Biochemist: The target is S-adenosylmethionine decarboxylase proenzyme from a Bdellovibrionales bacterium, with this sequence: MNLDPDMSPESEEFEHLLGLHTIVEYIGAEREVIAHASALEPILLEAVRVCGATYIDHRVNQFVPYGASGVVLIAESHISFHSWPEHCYMAMDLFTCNLSMDASGAVQYVADRIGAERFESRVLKRGF

The starting antibody Fv is: VH: EVQLQQSGAELVKPGASVKLSCTASGFSLAFAFMHWVKQRPEQGLEWIGRIYPAIGVIKYDPKFQGKATITADTSSNSAYLQLSSLTSEDTAVYYCSRTGAGRILPYWGQGTLVTVSA VL: DIQMTQSPSSLSASLGGKVTITCKASQDIDNRLAWYQHKPGKGPRLLIHYASELHPGIPSRFSGSGSGRDYSFSISNLEPEDIATYYCLQRYDGYTFGGGTKLEIK

A model of the two together, with the target as the first chain:
Amino acid sequence: MNLDPDMSPESEEFEHLLGLHTIVEYIGAEREVIAHASALEPILLEAVRVCGATYIDHRVNQFVPYGASGVVLIAESHISFHSWPEHCYMAMDLFTCNLSMDASGAVQYVADRIGAERFESRVLKRGF
Amino acid sequence: EVQLQQSGAELVKPGASVKLSCTASGFSLAFAFMHWVKQRPEQGLEWIGRIYPAIGVIKYDPKFQGKATITADTSSNSAYLQLSSLTSEDTAVYYCSRTGAGRILPYWGQGTLVTVSA
Amino acid sequence: DIQMTQSPSSLSASLGGKVTITCKASQDIDNRLAWYQHKPGKGPRLLIHYASELHPGIPSRFSGSGSGRDYSFSISNLEPEDIATYYCLQRYDGYTFGGGTKLEIK
């Protein structure tokens, strides 16, 4: 998918649209929050409930000296993240096969809880 | 429906201590920065400090170091401000607040008046 | 250690008019500035964040501008409910309020 800055994602055509993949850049996040898996884990688990997804399982890893990454498995696919406290930044993605799911509330919820100054998000259509 | 409910007004004598409470509803305060702000008559608003309860990170404005103690109890979903060695300078309305996105303070309690009677 | 100098300390204006309040920071705060309305008996109400962005639900007659160290806040089409004290708040390093501006409407 090679779009110039002004192109709309709607120019893509799929015979089978199977998923929506929300890609989020959290910018200016509170270092003290995103440094610790113990803070991020419950935030991401609650994001599952906020978007109405069905939780299955998760794995979260604490990096040394700071930072975390993880995956939450949901019936609709996954949420994953990776934080860089040294840059006050967290990457997150939410993939869903439920085309009616609204990820925007979960994206906003996470921004609020990690104290991000702003976020940028894109939605990628998945299929063939 | 974020709400912050603060404890009632206090009338206290100089030299005493007081502990104010702020109970959250609509969110778990364990995973939020909770702030305290002082508003004296005719002197405006002053930031006291903040706590992130889940990881126990607390920061105070230097002017309140030794005067204020901020704590939280996640089981009651409440934050607390204790003020020690009260003087007339401590007579004020004290607000609790929660950080939102962008490190702003969009959520505020109704305030608690503390009157130190000299 | 960021100091915020807010001017003026008080204002009196007519209904339907316009007022402007300023805050000057002791250093560049890169638009990390908010404006609050405060009425007795209530917690402060967030109006503007990031220097110029309206908080959801705030009328567009409130506006903010500025950059670096110098910031302005304006209210147009003044209404009786705008009687309040207004504060700027920097959140670049720690949290520092301006001294406040009491607004009265004749």
């Amino acid at each position: 998918m090679n779009l110039d800055p002004d192109m709309s994602p709607e120019s893509e055509e799929f015979e089978h649209l199977l998923g929506l993949h929300t890609i989020v850049e959290y910018i200016g996040a509170e270092r003290e929050v995103i440094a610790h898996a113990s803070a991020l884990e419950p935030i991401l688990l609650e994001a599952v409930r906020v978007c109405g997804a069905t939780y299955i399982d998760h794995r979260v890893n604490q990096f040394v000296p700071y930072g975390a990454s993880g995956v939450v498995l949901i019936a609709e696919s996954h949420i994953s993240f990776h934080s860089w406290p040294e840059h006050c930044y967290m990457a997150m993605d939410l993939f869903t096969c439920n085309l009616s799911m609204d990820a925007s509330g979960a994206v906003q919820y996470v921004a609020d809880r990690i104290g991000a100054e702003r976020f940028e998000s894109r939605v990628l259509k998945r299929g063939f | 429906e974020v709400q912050l409910q603060q404890s009632g007004a206090e009338l206290v004598k100089p030299g005493a201590s007081v502990k104010l409470s702020c109970t959250a509803s609509g969110f778990s305060l364990a995973f939020a920065f909770m702030h305290w702000v002082k508003q004296r008559p005719e002197q405006g608003l002053e930031w006291i400090g903040r706590i992130y309860p889940a990881i126990g990170v607390i920061k105070y404005d230097p002017k309140f170091q030794g005067k204020a103690t901020i704590t939280a109890d996640t089981s009651s979903n409440s934050a607390y401000l204790q003020l020690s060695s009260l003087t007339s300078e401590d007579t004020a309305v004290y607000y609790c607040s929660r950080t939102g996105a962008g490190r702003i303070l969009p959520y505020w309690g109704q305030g608690t008046l503390v009157t130190v009677s000299a | 250690d960021i100091q915020m100098t807010q001017s003026p300390s008080s204002l009196s204006a007519s209904l339907g008019g316009k007022v402007t309040i300023t805050c000057k920071a002791s250093q560049d705060i890169d638009n990390r500035l908010a404006w609050y309305q405060h009425k007795p008996g209530k917690g402060p109400r967030l109006l503007i964040h990031y220097a110029s962005e309206l908080h959801p639900g705030i009328p567009s007659r409130f506006s903010g501008s500025g950059s670096g160290r110098d910031y302005s806040f304006s209210i147009s089409n003044l209404e009786p409910e705008d009687i309040a004290t207004y504060y700027c708040l920097q959140r670049y390093d720690g949290y520092t309020f301006g001294g406040g501006t009491k607004l009265e409407i004749k």

Structural biologist: Every structure and binding outcome here comes from a computed prediction rather than a measurement.

Biochemist: The first design has R to H at position L:32, numbering each chain sequentially, with H: and L: marking the antibody's heavy and light chains and target residues unprefixed. Is it tolerated without loss of affinity?

Structural biologist: The starting design has no reliable pose, so I can't assign contacts to L:R32, in CDR-L1. But no, predicted affinity drops. The histidine variant can't be placed either, which leaves the loss unexplained. The arginine stays.

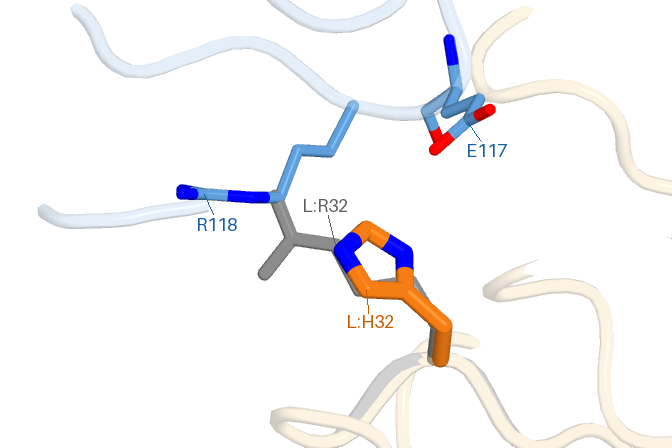
R to H at position L:32 near target E117 and R118, with the old binder laid onto the new pose, the old side chain gray, the new one orange and target residues blue. The close-ups each come from a single predicted structure, whose polar contacts are dashed; the discussion ignores those that don't recur across predictions.

Biochemist: Next come R to K at position H:50 and I to H at position H:55. How does this design compare with the best so far?

Structural biologist: Both residues lie in CDR-H2, with no known partners. The variant is predicted to bind more weakly and is dropped. Its pose is uncertain too, and I can't separate the effects of the two substitutions.

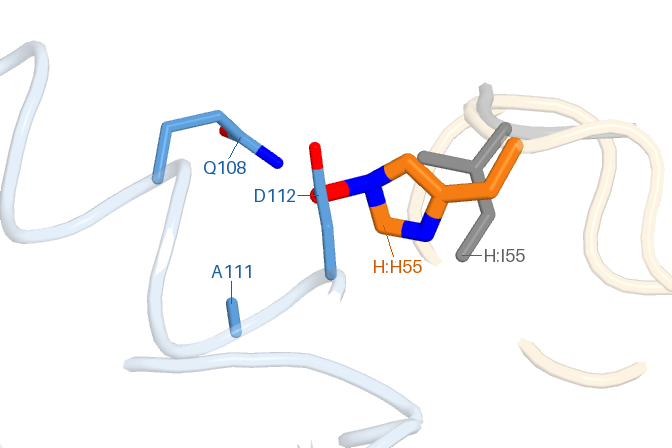
I to H at position H:55, with target Q108, A111 and D112 and the old binder laid onto the new pose.

Biochemist: Would you class G to N at position H:56 as affinity-enhancing, affinity-reducing or neutral?

Structural biologist: This glycine is also in CDR-H2, its contacts equally unknown. The prediction is roughly neutral. The asparagine makes no consistent contact with the target, which may be why it matters little. The starting design remains the best so far.

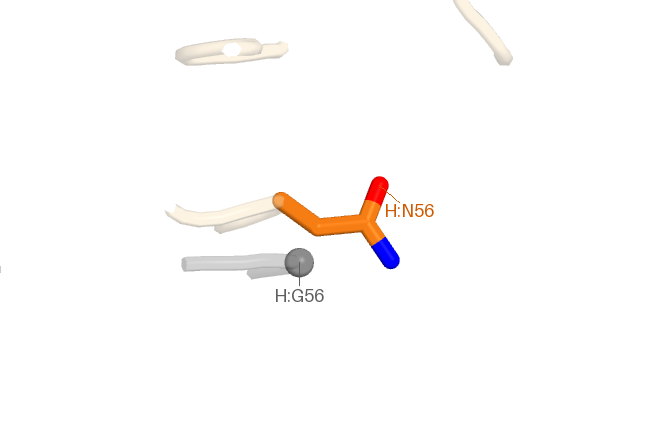
G to N at position H:56, with no target residue close enough to draw.

Biochemist: What is the impact of R to Y at position H:50 together with V to E at position H:57?

Structural biologist: Again, I can't say what these CDR-H2 residues touch. The predicted impact is negative. The pair makes the loop more negatively charged, but without a trustworthy pose I can't tie the result to that. Neither substitution is kept.

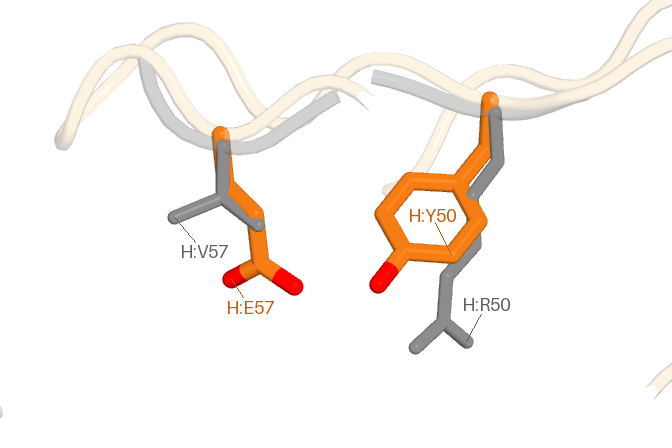
R to Y at position H:50 and V to E at position H:57, with the old binder laid onto the new pose and no target residue near enough to draw.

Biochemist: After G to N at position H:102, does binding go down?

Structural biologist: H:G102 sits in CDR-H3, with no partners I can assign. Yes, modelled binding goes down, so the glycine stays. The pose remains unresolved. Glycine allows unusual backbone angles that this loop might need, but that is only a guess.

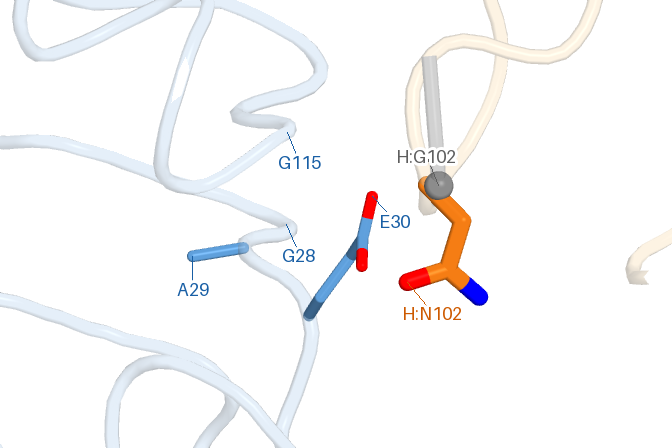
G to N at position H:102, with target G28, A29, E30 and G115 and the old binder laid onto the new pose.

Biochemist: Is F to V at position H:31 tolerated?

Structural biologist: H:F31 is in CDR-H1, and its contacts are likewise undefined. Yes, and predicted affinity even improves. There is now a credible pose, with H:V31 resting against P42 and I43 in a target helix. Valine plausibly suits that nonpolar patch, though the contacts don't explain why it beats phenylalanine here. This becomes the best design so far.

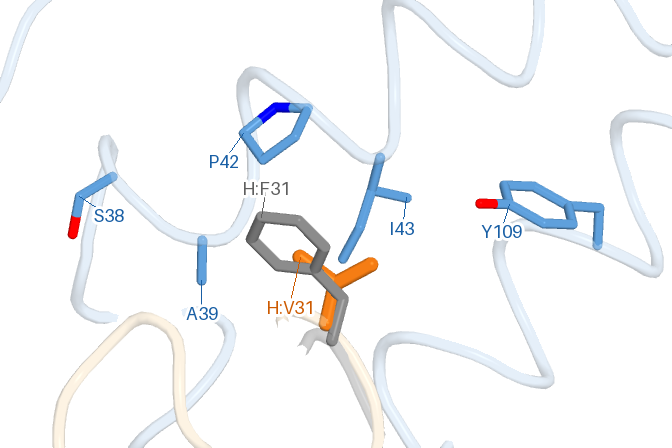
F to V at position H:31, with target S38, A39, P42, I43 and Y109.

Biochemist: How does a design with R to L at position L:91 compare with that one?

Structural biologist: L:R91, in CDR-L3, forms a salt bridge with E117 on a target strand. The variant is predicted to bind far more weakly, and it no longer settles into a dependable pose. Leucine can't pair with a carboxylate, so the lost charge is the likely cause. The arginine is retained.

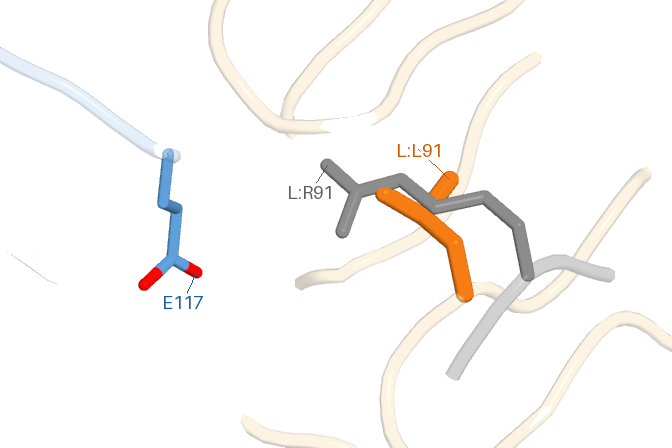
R to L at position L:91, with target E117.

Biochemist: How would you classify V to M at position H:31 combined with A to K at position H:101?

Structural biologist: H:V31 touches P42 and I43, while H:A101, in CDR-H3, lies against the target's D112 and hydrogen-bonds to it through its own backbone. The pair is computed to be strongly affinity-reducing and is discarded. No convincing pose remains. Either longer side chain could crowd the interface, but neither can be singled out.

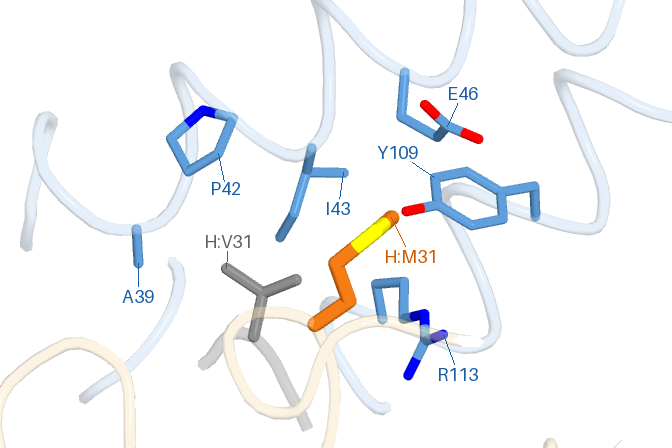
V to M at position H:31, with target A39, P42, I43, E46, Y109 and R113 and the variant laid onto the earlier design's pose.

Biochemist: What effect does Y to M at position H:52 have?

Structural biologist: H:Y52, in CDR-H2, sits against the target's V33 and hydrogen-bonds to the backbone of R113. The predicted effect is strongly negative, and the binder's placement becomes uncertain. Methionine is hydrophobic but lacks the ring and hydroxyl, so it probably can't do both jobs. The tyrosine stays.

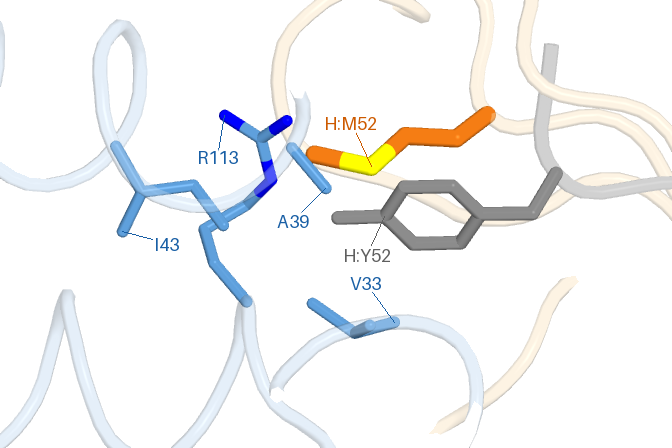
Y to M at position H:52, with target V33, A39, I43 and R113.

Biochemist: Does binding fall after L to F at position H:105?

Structural biologist: H:L105, in CDR-H3, has no lasting contact with the target. No, predicted binding rises sharply instead. The phenylalanine makes no stable contact either, but H:A101 now also meets the target's A111, while H:R103 loses a hydrogen bond to the backbone of A29. The ring may act indirectly by adjusting the loop's shape. This is now the best design so far.

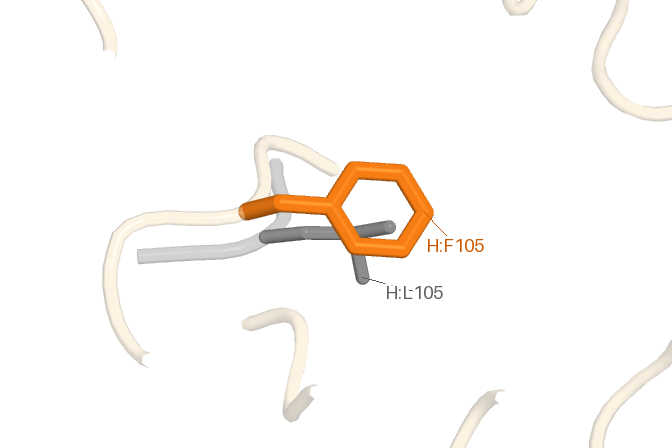
L to F at position H:105, with no target residue close enough to draw.

Biochemist: Is R to K at position H:103 tolerated without loss of affinity?

Structural biologist: H:R103, in the same loop, lies along the target's E30 and E117, forms salt bridges with them, and hydrogen-bonds to the backbones of G28 and G115. Yes, predicted affinity is about unchanged. Lysine keeps the G28 bond, the E30 bridge and the packing against E117, but gives up the rest. A long, positive side chain may be enough here. With no clear gain, the arginine is carried forward.

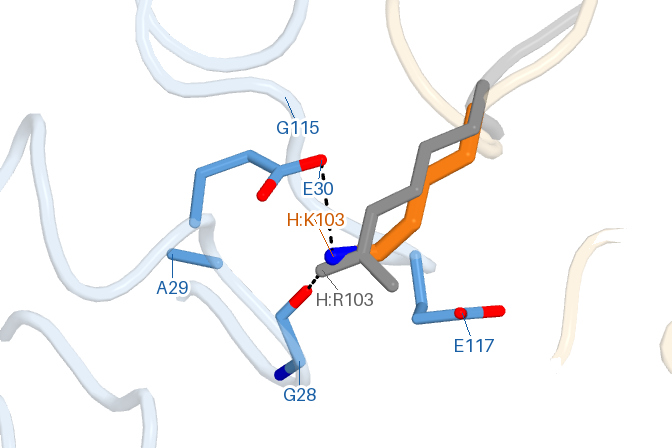
R to K at position H:103, with target G28, A29, E30, G115 and E117.

Biochemist: How does a design with A to G at position H:101 bind, compared with the best so far?

Structural biologist: H:A101 nestles against A111 and D112, with its backbone hydrogen bond to D112. The variant is expected to bind much more weakly, and its pose is unreliable. Removing the methyl group probably costs packing and loosens the loop. The alanine stays.

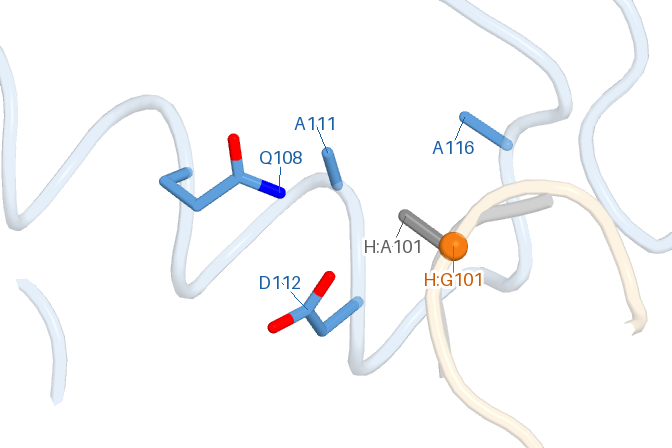
A to G at position H:101, with target Q108, A111, D112 and A116.

Biochemist: Is V to F at position H:31, together with A to L at position H:32, enhancing, reducing or neutral?

Structural biologist: H:V31 contacts P42 and I43, and by now its backbone hydrogen-bonds to R113, which its CDR-H1 neighbor H:A32 only grazes. The pair is predicted to be affinity-enhancing, giving a new best design so far. H:F31 covers P42, I43 and R113, and H:L32 reaches D112 and R113. Elsewhere, H:G102 gains a backbone-to-backbone hydrogen bond with E117, while H:I55 stops packing against the target's H36, and H:A101 against D112.

Broader packing around R113 may explain the gain. Phenylalanine fares worse than valine in the starting background, so its value may depend on its surroundings, or the leucine may outweigh its cost. Neither substitution can take the credit alone.

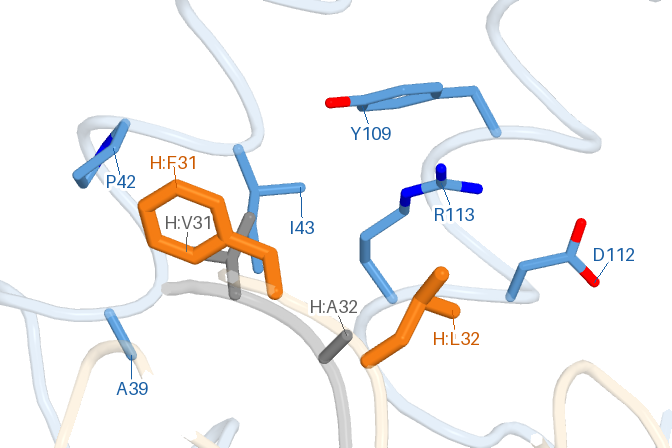
V to F at position H:31 and A to L at position H:32, with target A39, P42, I43, Y109, D112 and R113.

Biochemist: How would you describe the impact of A to N at position H:101?

Structural biologist: H:A101 still touches A111 and has its backbone bond to D112. The predicted impact is strongly negative. Asparagine preserves that bond but loses the contact with A111, suggesting that a larger, polar side chain fits poorly against this helix. The alanine is kept.

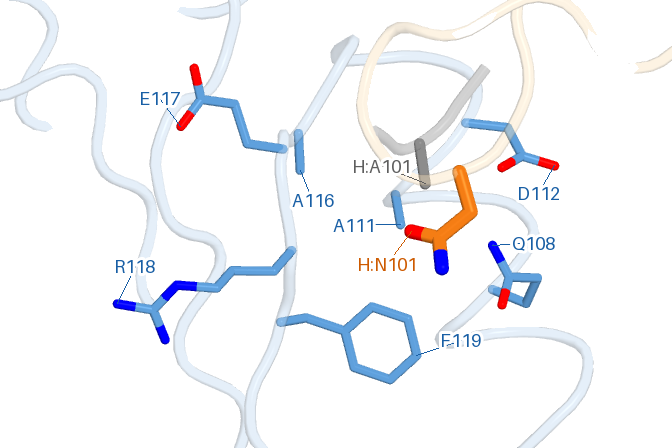
A to N at position H:101, with target Q108, A111, D112, A116, E117, R118 and F119.

Biochemist: Which design is best overall?

Structural biologist: The one with A to L at position H:32 and L to F at position H:105, with H:31 back at its original phenylalanine. It has a confidently modelled interface and is predicted to bind far better than the start: VH: EVQLQQSGAELVKPGASVKLSCTASGFSLAFLFMHWVKQRPEQGLEWIGRIYPAIGVIKYDPKFQGKATITADTSSNSAYLQLSSLTSEDTAVYYCSRTGAGRIFPYWGQGTLVTVSA VL: DIQMTQSPSSLSASLGGKVTITCKASQDIDNRLAWYQHKPGKGPRLLIHYASELHPGIPSRFSGSGSGRDYSFSISNLEPEDIATYYCLQRYDGYTFGGGTKLEIK

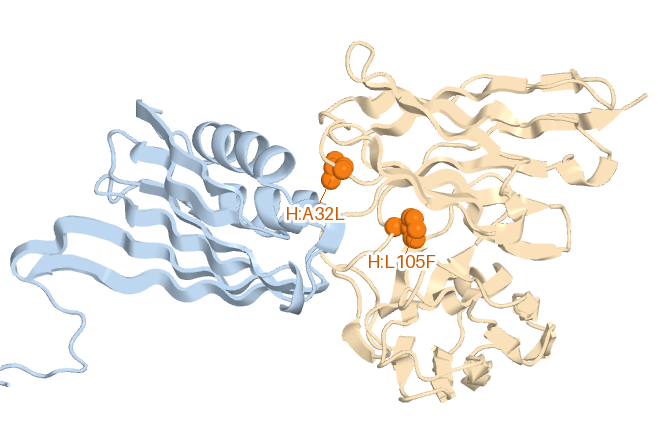
The whole final complex, with the target pale blue, the binder pale orange and side chains that differ from the start as orange spheres.

Biochemist: So what does this target want from a binder?

Structural biologist: The predictions favor positive side chains facing its acidic residues: H:R50 and H:R103 at E30, H:R98 at D112, and L:R32, L:R91 and H:R103 at E117. Lysine serves about as well at H:103. H:R98 is untested and also lies near the like-charged R113.

They also favor hydrophobic packing along the helices, with H:F31 and H:L32 together covering P42, I43, D112 and R113, and H:F33 and H:Y52 against V33, the tyrosine adding a hydrogen bond. In CDR-H3, they favor alanine at H:101, glycine at H:102, whose backbone pairs with A116 and E117, and phenylalanine at H:105, apparently as indirect support.

They argue most strongly against trading the charge at L:91 for leucine, replacing H:Y52 with methionine, and putting either glycine or a larger polar residue at H:101.